# Minibinder variants against an anaphase-promoting complex subunit 4 WD40 protein

The target was the anaphase-promoting complex subunit 4 WD40 domain-containing protein of Aegilops tauschii subsp. strangulata.

Target sequence: MRPISATLNSREGWIQLKSGRNQSCLLTHKKVHSVKVISGKKWFVAGTSDGVIHVYNYDNRIQKLRSFRAASDCFITSMAVNPTRSYVLSSAYHDIKLWDWSKGWECTKSFVQEHTDTVSQVAFNPMDTNILCFR

Starting minibinder: LKFSKNFTMEIDFDEEEGVWVYAVALGDKVYVFDSSKEDYEEFEEALKKLDVQVEELDGILYFVNKDGIIAAYDLNAQQ

Folding the sequences together gives this model.
């Protein structure tokens, strides 16, 4: 099978035990609801059911770099990586937060969607990375 | 016992290495592999050990277990 170039999100539980030399299975101890790759840093980030964002390096072997609480008492619904800057968006319940890894993963902005619906997806506009999209 | 869908995948192109990098989240586990044939084959073998089969129909990859389709990826969708 050739490299997969499409992205689809689903909410399925599955357990994996083994990894190869360039692939690793990593236990976060909590269900992962969203994952993103930051290949320019050799990182991936995982948002878990306890409202935590975990940051890992995947160069050679998976190594946890840090984790930080992004939401209280709710899971990370979605994340997005800014393609040109050091920003990650996260959504949890009604809250959307902007994290800046160049500042030690500090939350630099916080947004509250006034709708009663849970925010299910966030994104940066690929044509103008200063524009946020969410629904 | 029904198998709930909790499968998400993200892809990014690593310009330094010239490969696609995949991160696949399933339950409390995350796999990371790149587009080299070795990495992909190991992922495919892991799916077989968990009794998950991959089927392709009309440019869509289906991940299937005994309970049915648990995830789908549209290979023709934009990146």

Every structure, and every gain, loss or tie, was computed rather than measured.

## 1. Position 30

The first candidate had asparagine in place of Val30, a binder strand residue that paired with target Leu26 and rested against target Val32 and Phe44. It was a poorer predicted binder than the start, which remained the running best. No reliable pose emerged; a polar amide probably suited this hydrophobic patch badly.

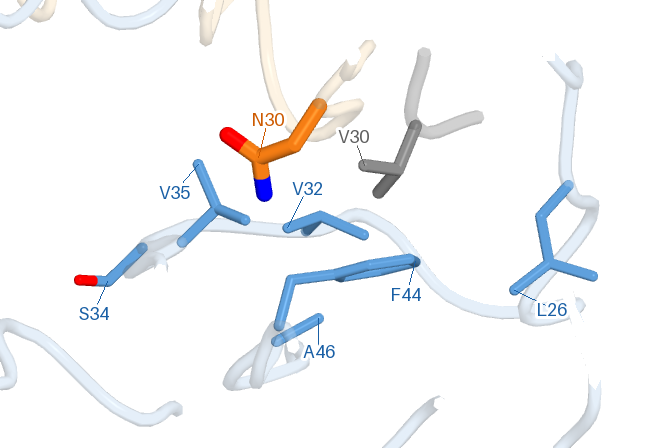
Asparagine (orange) in place of Val30 (gray), overlaid on the earlier pose, with target Leu26, Val32 and Phe44 (blue). Throughout, dashed lines are the polar contacts of just the one model drawn; the text follows the consensus of the predictions, so the two can differ.

## 2. Positions 20 and 50

Isoleucine in place of Trp20, which lay against target Pro3, accompanied phenylalanine in place of Leu50, which had no lasting target contact. Predicted affinity was essentially unchanged. Neither new residue engaged the target, but the pose shifted and binder Lys37 reached target Asn22. The tryptophan contact seemed dispensable.

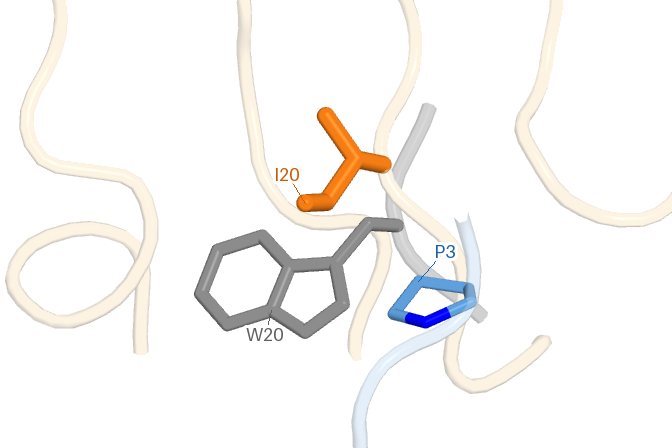
Isoleucine in place of Trp20, with target Pro3.

## 3. Position 35

Threonine went in place of Ser35, a strand residue that grazed target Pro3. This candidate came out far ahead in the prediction and became the running best. The binder adopted a different pose, with Thr35 just brushing target Leu17, a contact too slight to explain the gain.

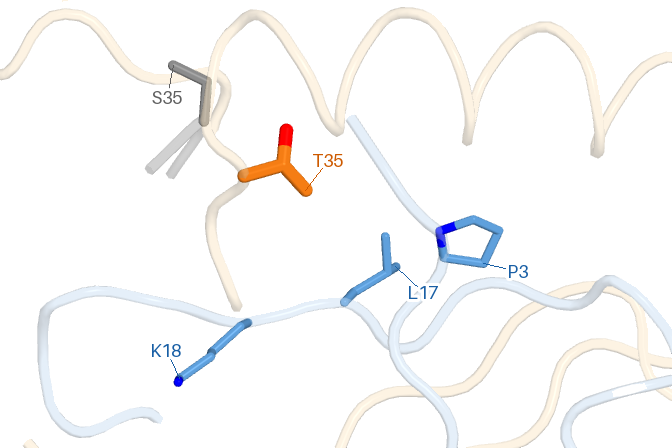
Threonine in place of Ser35, with target Pro3, Leu17 and Lys18.

## 4. Positions 27 and 71

Proline in place of Gly27, whose loop backbone bonded to target Val32, came with glycine in place of Ala71, which skimmed target Trp14 and Ile15. Predicted affinity fell sharply. The backbone bond survived, but the pose shifted and binder Asp28 left target His29 and Lys30. A constrained loop, a loosened strand or both may have been responsible.

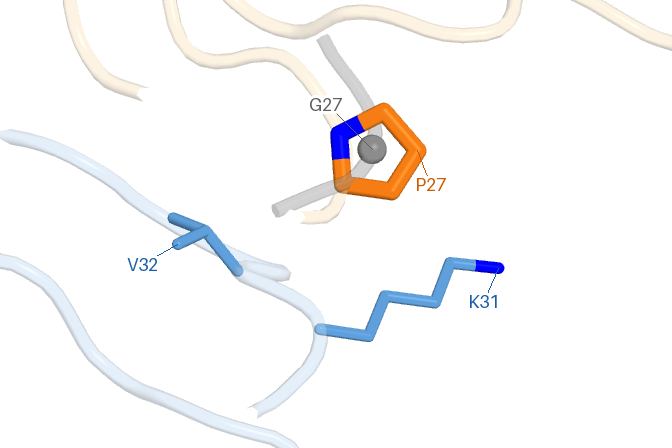
Proline in place of Gly27, with target Lys31 and Val32.

## 5. Position 71

Valine in place of Ala71 enlarged the strand residue beside target Trp14 and Ile15. The candidate underperformed in silico. Valine pressed against target Ile15 and Leu17, while binder Glu42 lost its contact with that isoleucine, suggesting that the added bulk disturbed neighboring packing.

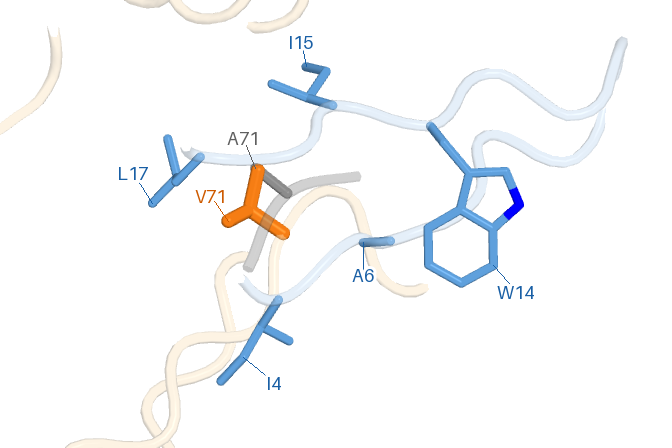
Valine in place of Ala71, with target Trp14, Ile15 and Leu17.

## 6. Positions 10 and 23

This candidate had leucine in place of Glu10, the salt-bridge partner of target Lys36, and phenylalanine in place of Ala23, which touched target Val35. It was a much poorer predicted binder. The ring reached target Val37, Phe44 and Tyr58, but the bridge vanished, as did some bonding to target Ser39. New hydrophobic contact apparently could not repay the polar losses.

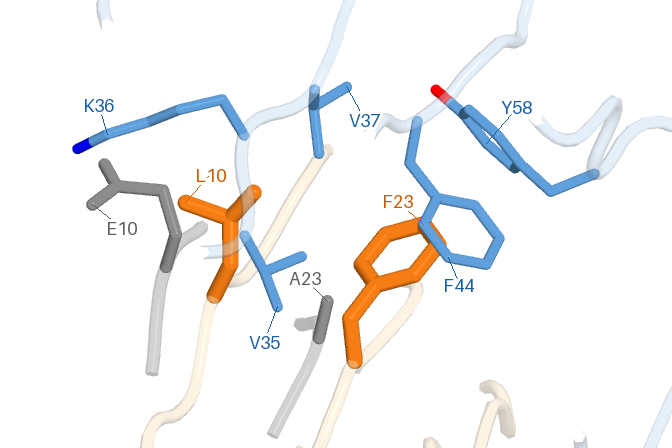
Leucine in place of Glu10 and phenylalanine in place of Ala23, with target Lys36, Phe44 and Tyr58.

## 7. Positions 10 and 73

Aspartate in place of Glu10 shortened the acid facing target Lys36. Alongside came threonine in place of Tyr73, which lay across target Leu17, Lys18, Ser19 and Gln23. Predicted affinity rose, and both mutations entered the running best. Asp10 kept the salt bridge and added a hydrogen bond to the backbone of target Val37, while Thr73 bonded to target Gln23. Either bond could have helped.

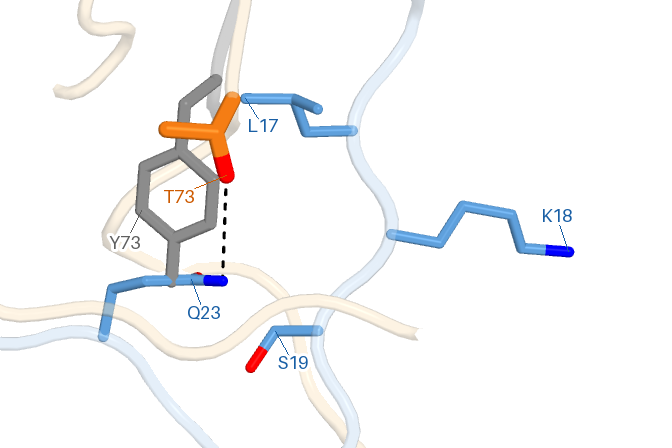
Threonine in place of Tyr73, with target Leu17, Lys18, Ser19 and Gln23.

## 8. Positions 17 and 29

Asparagine went in place of Glu17, salt-bridged to target Arg21, and glutamine in place of Lys29, which lay along target Leu26 and Leu27. The prediction was about level, leaving the running best unchanged. The bridge disappeared, Gln29 met target Ser24 and Leu26, and nearby backbone bonds switched partners, perhaps offsetting any loss.

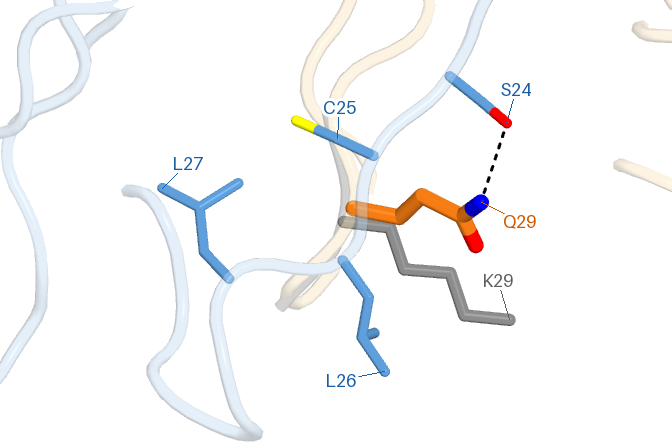
Glutamine in place of Lys29, with target Ser24 through Leu27.

## 9. Position 29

Leucine in place of Lys29 put a hydrophobic side chain at the position beside target Leu26 and Leu27. The candidate came out behind in the prediction. Leucine met target Cys25 in a shifted pose that separated binder Val30 from target Val32. Since glutamine had been tolerated, a polar tip may have mattered more than positive charge.

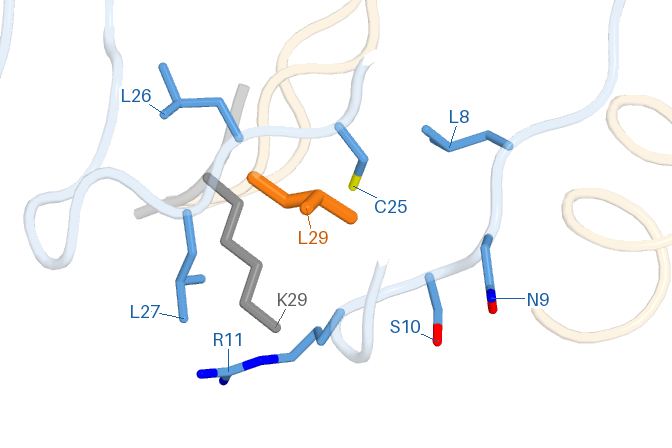
Leucine in place of Lys29, with target Cys25, Leu26 and Leu27.

## 10. Positions 10 and 17

Leucine in place of Asp10 and tyrosine in place of Glu17 replaced the partners of target Lys36 and Arg21, respectively. Predicted affinity fell steeply. The binder could not be placed reliably. Earlier candidates pointed to the missing acid at position 10 as the likelier cause, though none isolated it.

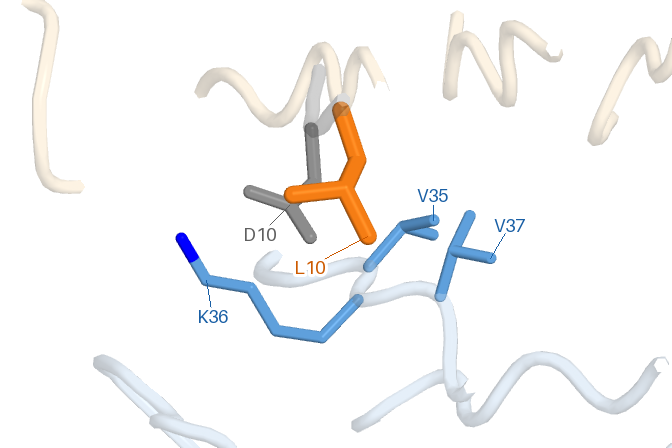
Leucine in place of Asp10, with target Val35, Lys36 and Val37.

## 11. Positions 22 and 73

Valine in place of Tyr22, which grazed target Val37, joined isoleucine in place of Thr73, which touched target Leu17 and bonded to target Gln23. The candidate roughly tied in silico and was not kept. Isoleucine retained the leucine contact without the hydrogen bond, suggesting that this bond was not essential.

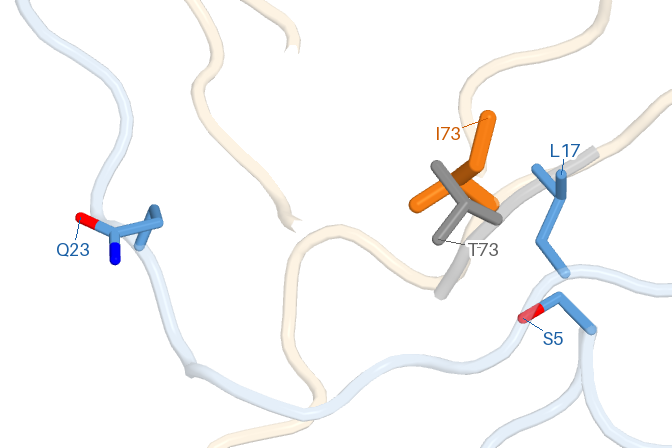
Isoleucine in place of Thr73, with target Leu17 and Gln23.

## 12. Positions 27 and 73

Glutamate went in place of Gly27, the backbone partner of target Val32, and leucine in place of Thr73, beside target Leu17 and Gln23. This was a better predicted binder and became the running best. Glu27 kept the backbone bond and added a salt bridge to target Lys31, Leu73 fitted against both of threonine's partners, and binder Asp34 gained contacts with target Gly20 and Asn22. Charge pairing and packing may both have contributed.

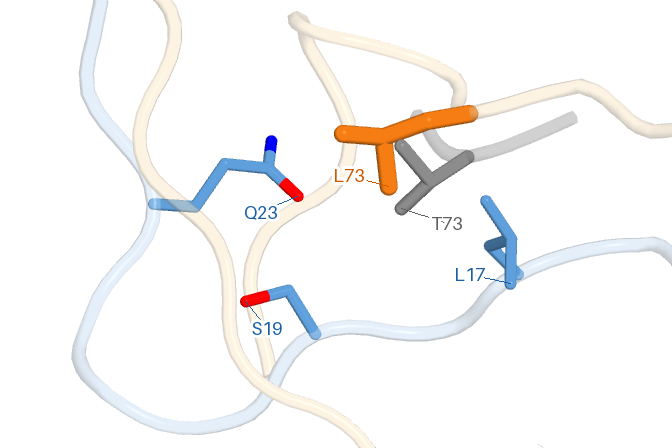
Leucine in place of Thr73, with target Leu17, Ser19 and Gln23.

## 13. Positions 29 and 62

Glutamate in place of Lys29, now against target Cys25 and Leu27, accompanied phenylalanine in place of Tyr62, which lacked a stable target contact. The candidate underperformed heavily in silico. Glu29 touched target Leu26, and the bridge from binder Glu27 to target Lys31 broke. Another acid next to binder Glu27 and Asp28 may have unsettled their loop.

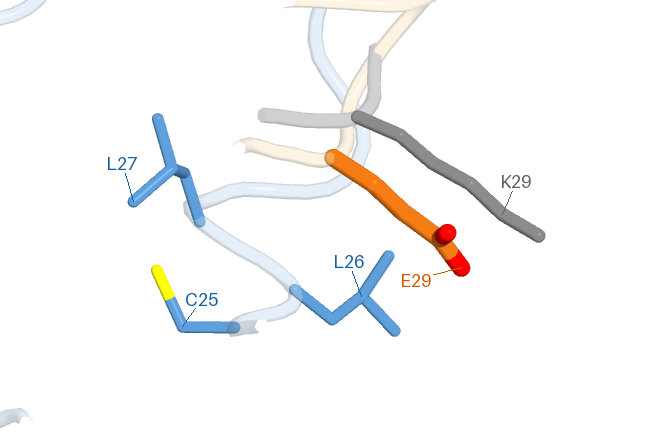
Glutamate in place of Lys29, with target Cys25, Leu26 and Leu27.

## 14. Positions 33 and 69

Asparagine went in place of Phe33, which covered target Leu17 and paired with target Asn22, and tryptophan in place of Ile69, which nestled against target Leu8 and Trp14. Predicted affinity fell a long way. Asn33 turned to target Ser19 and Gln23, while Trp69 merely brushed target Arg11. Losing either hydrophobic contact could have been costly.

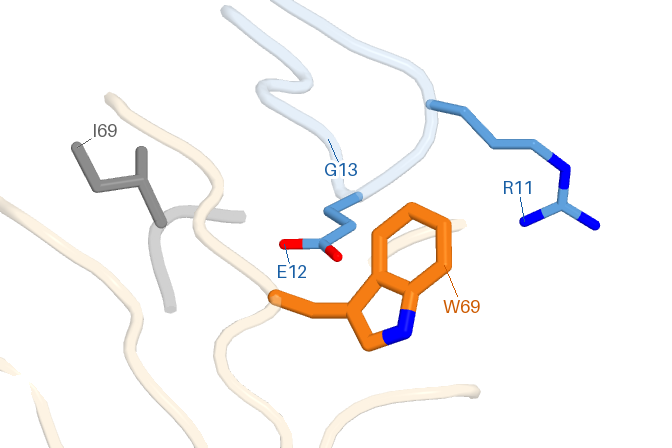
Tryptophan in place of Ile69, with the earlier binder overlaid on the new pose near target Arg11, Glu12 and Gly13.

## 15. Positions 33 and 34

Histidine in place of Phe33, the ring against target Leu17, came with serine in place of Asp34, hydrogen-bonded to target Ser19, Gly20 and Asn22. The pair came out far behind in the prediction. His33 bonded to target Asn22 and Ser34 to the backbone of target Arg21, probably poor substitutes for the ring's packing and the aspartate's network.

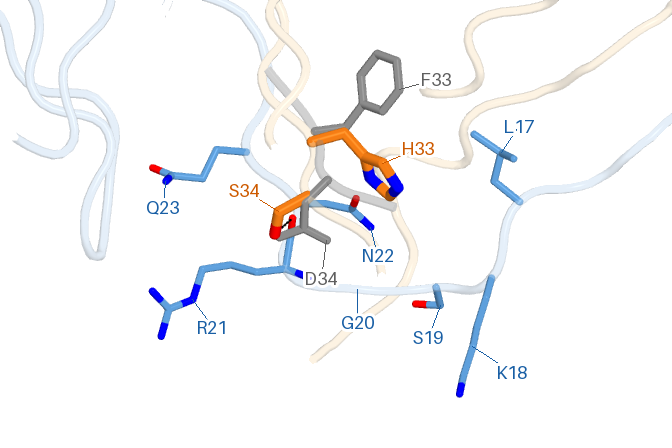
Histidine in place of Phe33 and serine in place of Asp34, with target Leu17 through Gln23.

## 16. Position 55

Methionine went in place of Glu55, a strand residue without persistent target contact. Predicted affinity held about steady, and the mutation was not kept. Methionine found no partner either, which likely explained the tie.

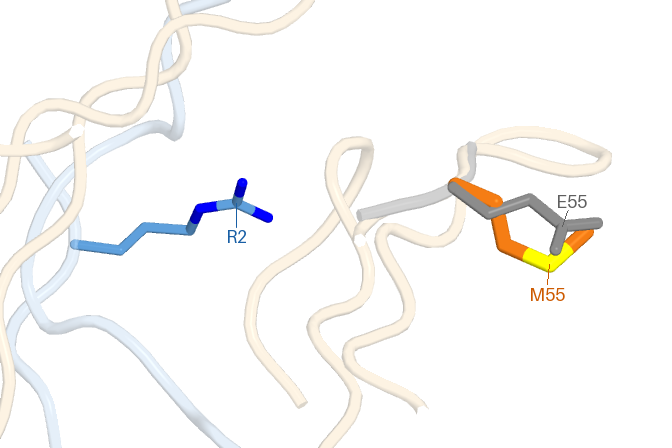
Methionine in place of Glu55, with target Arg2.

## 17. Positions 27 and 75

Aspartate in place of Glu27, the partner of target Lys31, joined valine in place of Leu75, whose backbone bonded to target Gln23. The candidate was a comparable predicted binder, so the running best stood. Val75 only skimmed target Cys25, but Asp27 preserved the salt bridge and backbone bond, suggesting that either acid could serve.

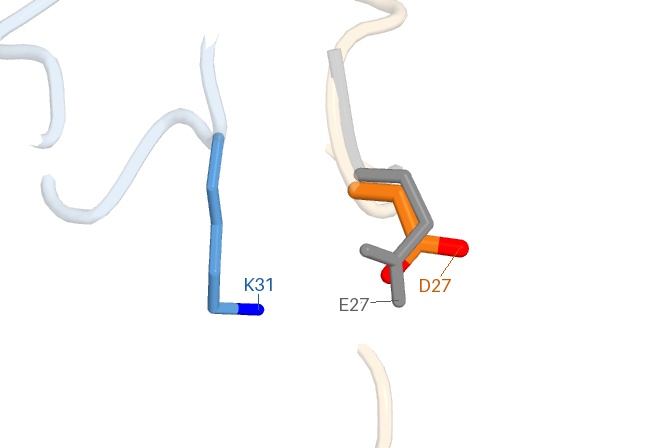
Aspartate in place of Glu27, with target Lys31.

## 18. Positions 22 and 71

Threonine went in place of Tyr22, lightly touching target Val37, and glutamine in place of Ala71, by now seated against target Ile15 and Leu17. A large fall in predicted affinity followed. The pose shifted, Thr22 made no lasting contact, and Gln71 scarcely reached target Ile15. As position 22 had tolerated valine, the long polar glutamine seemed the likelier cause.

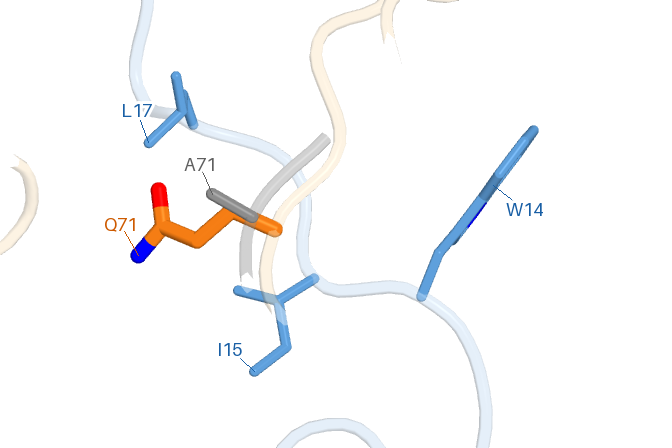
Glutamine in place of Ala71, with target Trp14, Ile15 and Leu17.

## What the predictions favored

Candidate 12 was the best overall and a far better predicted binder than the start. It carried aspartate in place of Glu10, glutamate in place of Gly27, threonine in place of Ser35 and leucine in place of Tyr73.

Final sequence: LKFSKNFTMDIDFDEEEGVWVYAVALEDKVYVFDTSKEDYEEFEEALKKLDVQVEELDGILYFVNKDGIIAALDLNAQQ

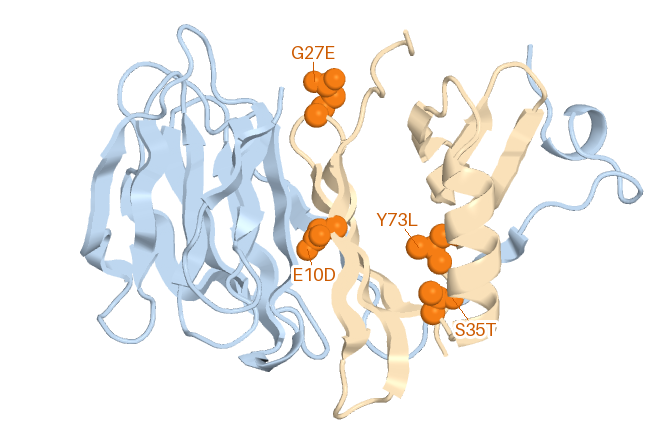
The final complex, with the target pale blue, the binder pale orange and side chains differing from the start as orange spheres.

Its confidently modelled interface rested on backbone pairing: binder residues 30, 32 and 33 with target Leu26, Ser24 and Asn22, and binder residues 70 and 72 with target Ile15 and Leu17.

Around this frame, the predictions favored acids at binder positions 10 and 27, facing target Lys36 and Lys31, and aspartate at 34 for the target loop from Ser19 to Asn22. They favored hydrophobic side chains at 30, against target Val32 and Phe44; at 33, against target Leu17; and at 69, against target Leu8 and Trp14. Threonine was preferred at 35, alanine at 71 and lysine or glutamine at 29, while 73 accommodated leucine, isoleucine or threonine.

The predictions disfavored leucine at 10, proline at 27, leucine or glutamate at 29, polar residues at 30 or 33, glycine at 71, and added bulk at 23, 69 or 71. Many of these preferences came from paired mutations; only those at 29, 30, 35 and 71 had support from single ones.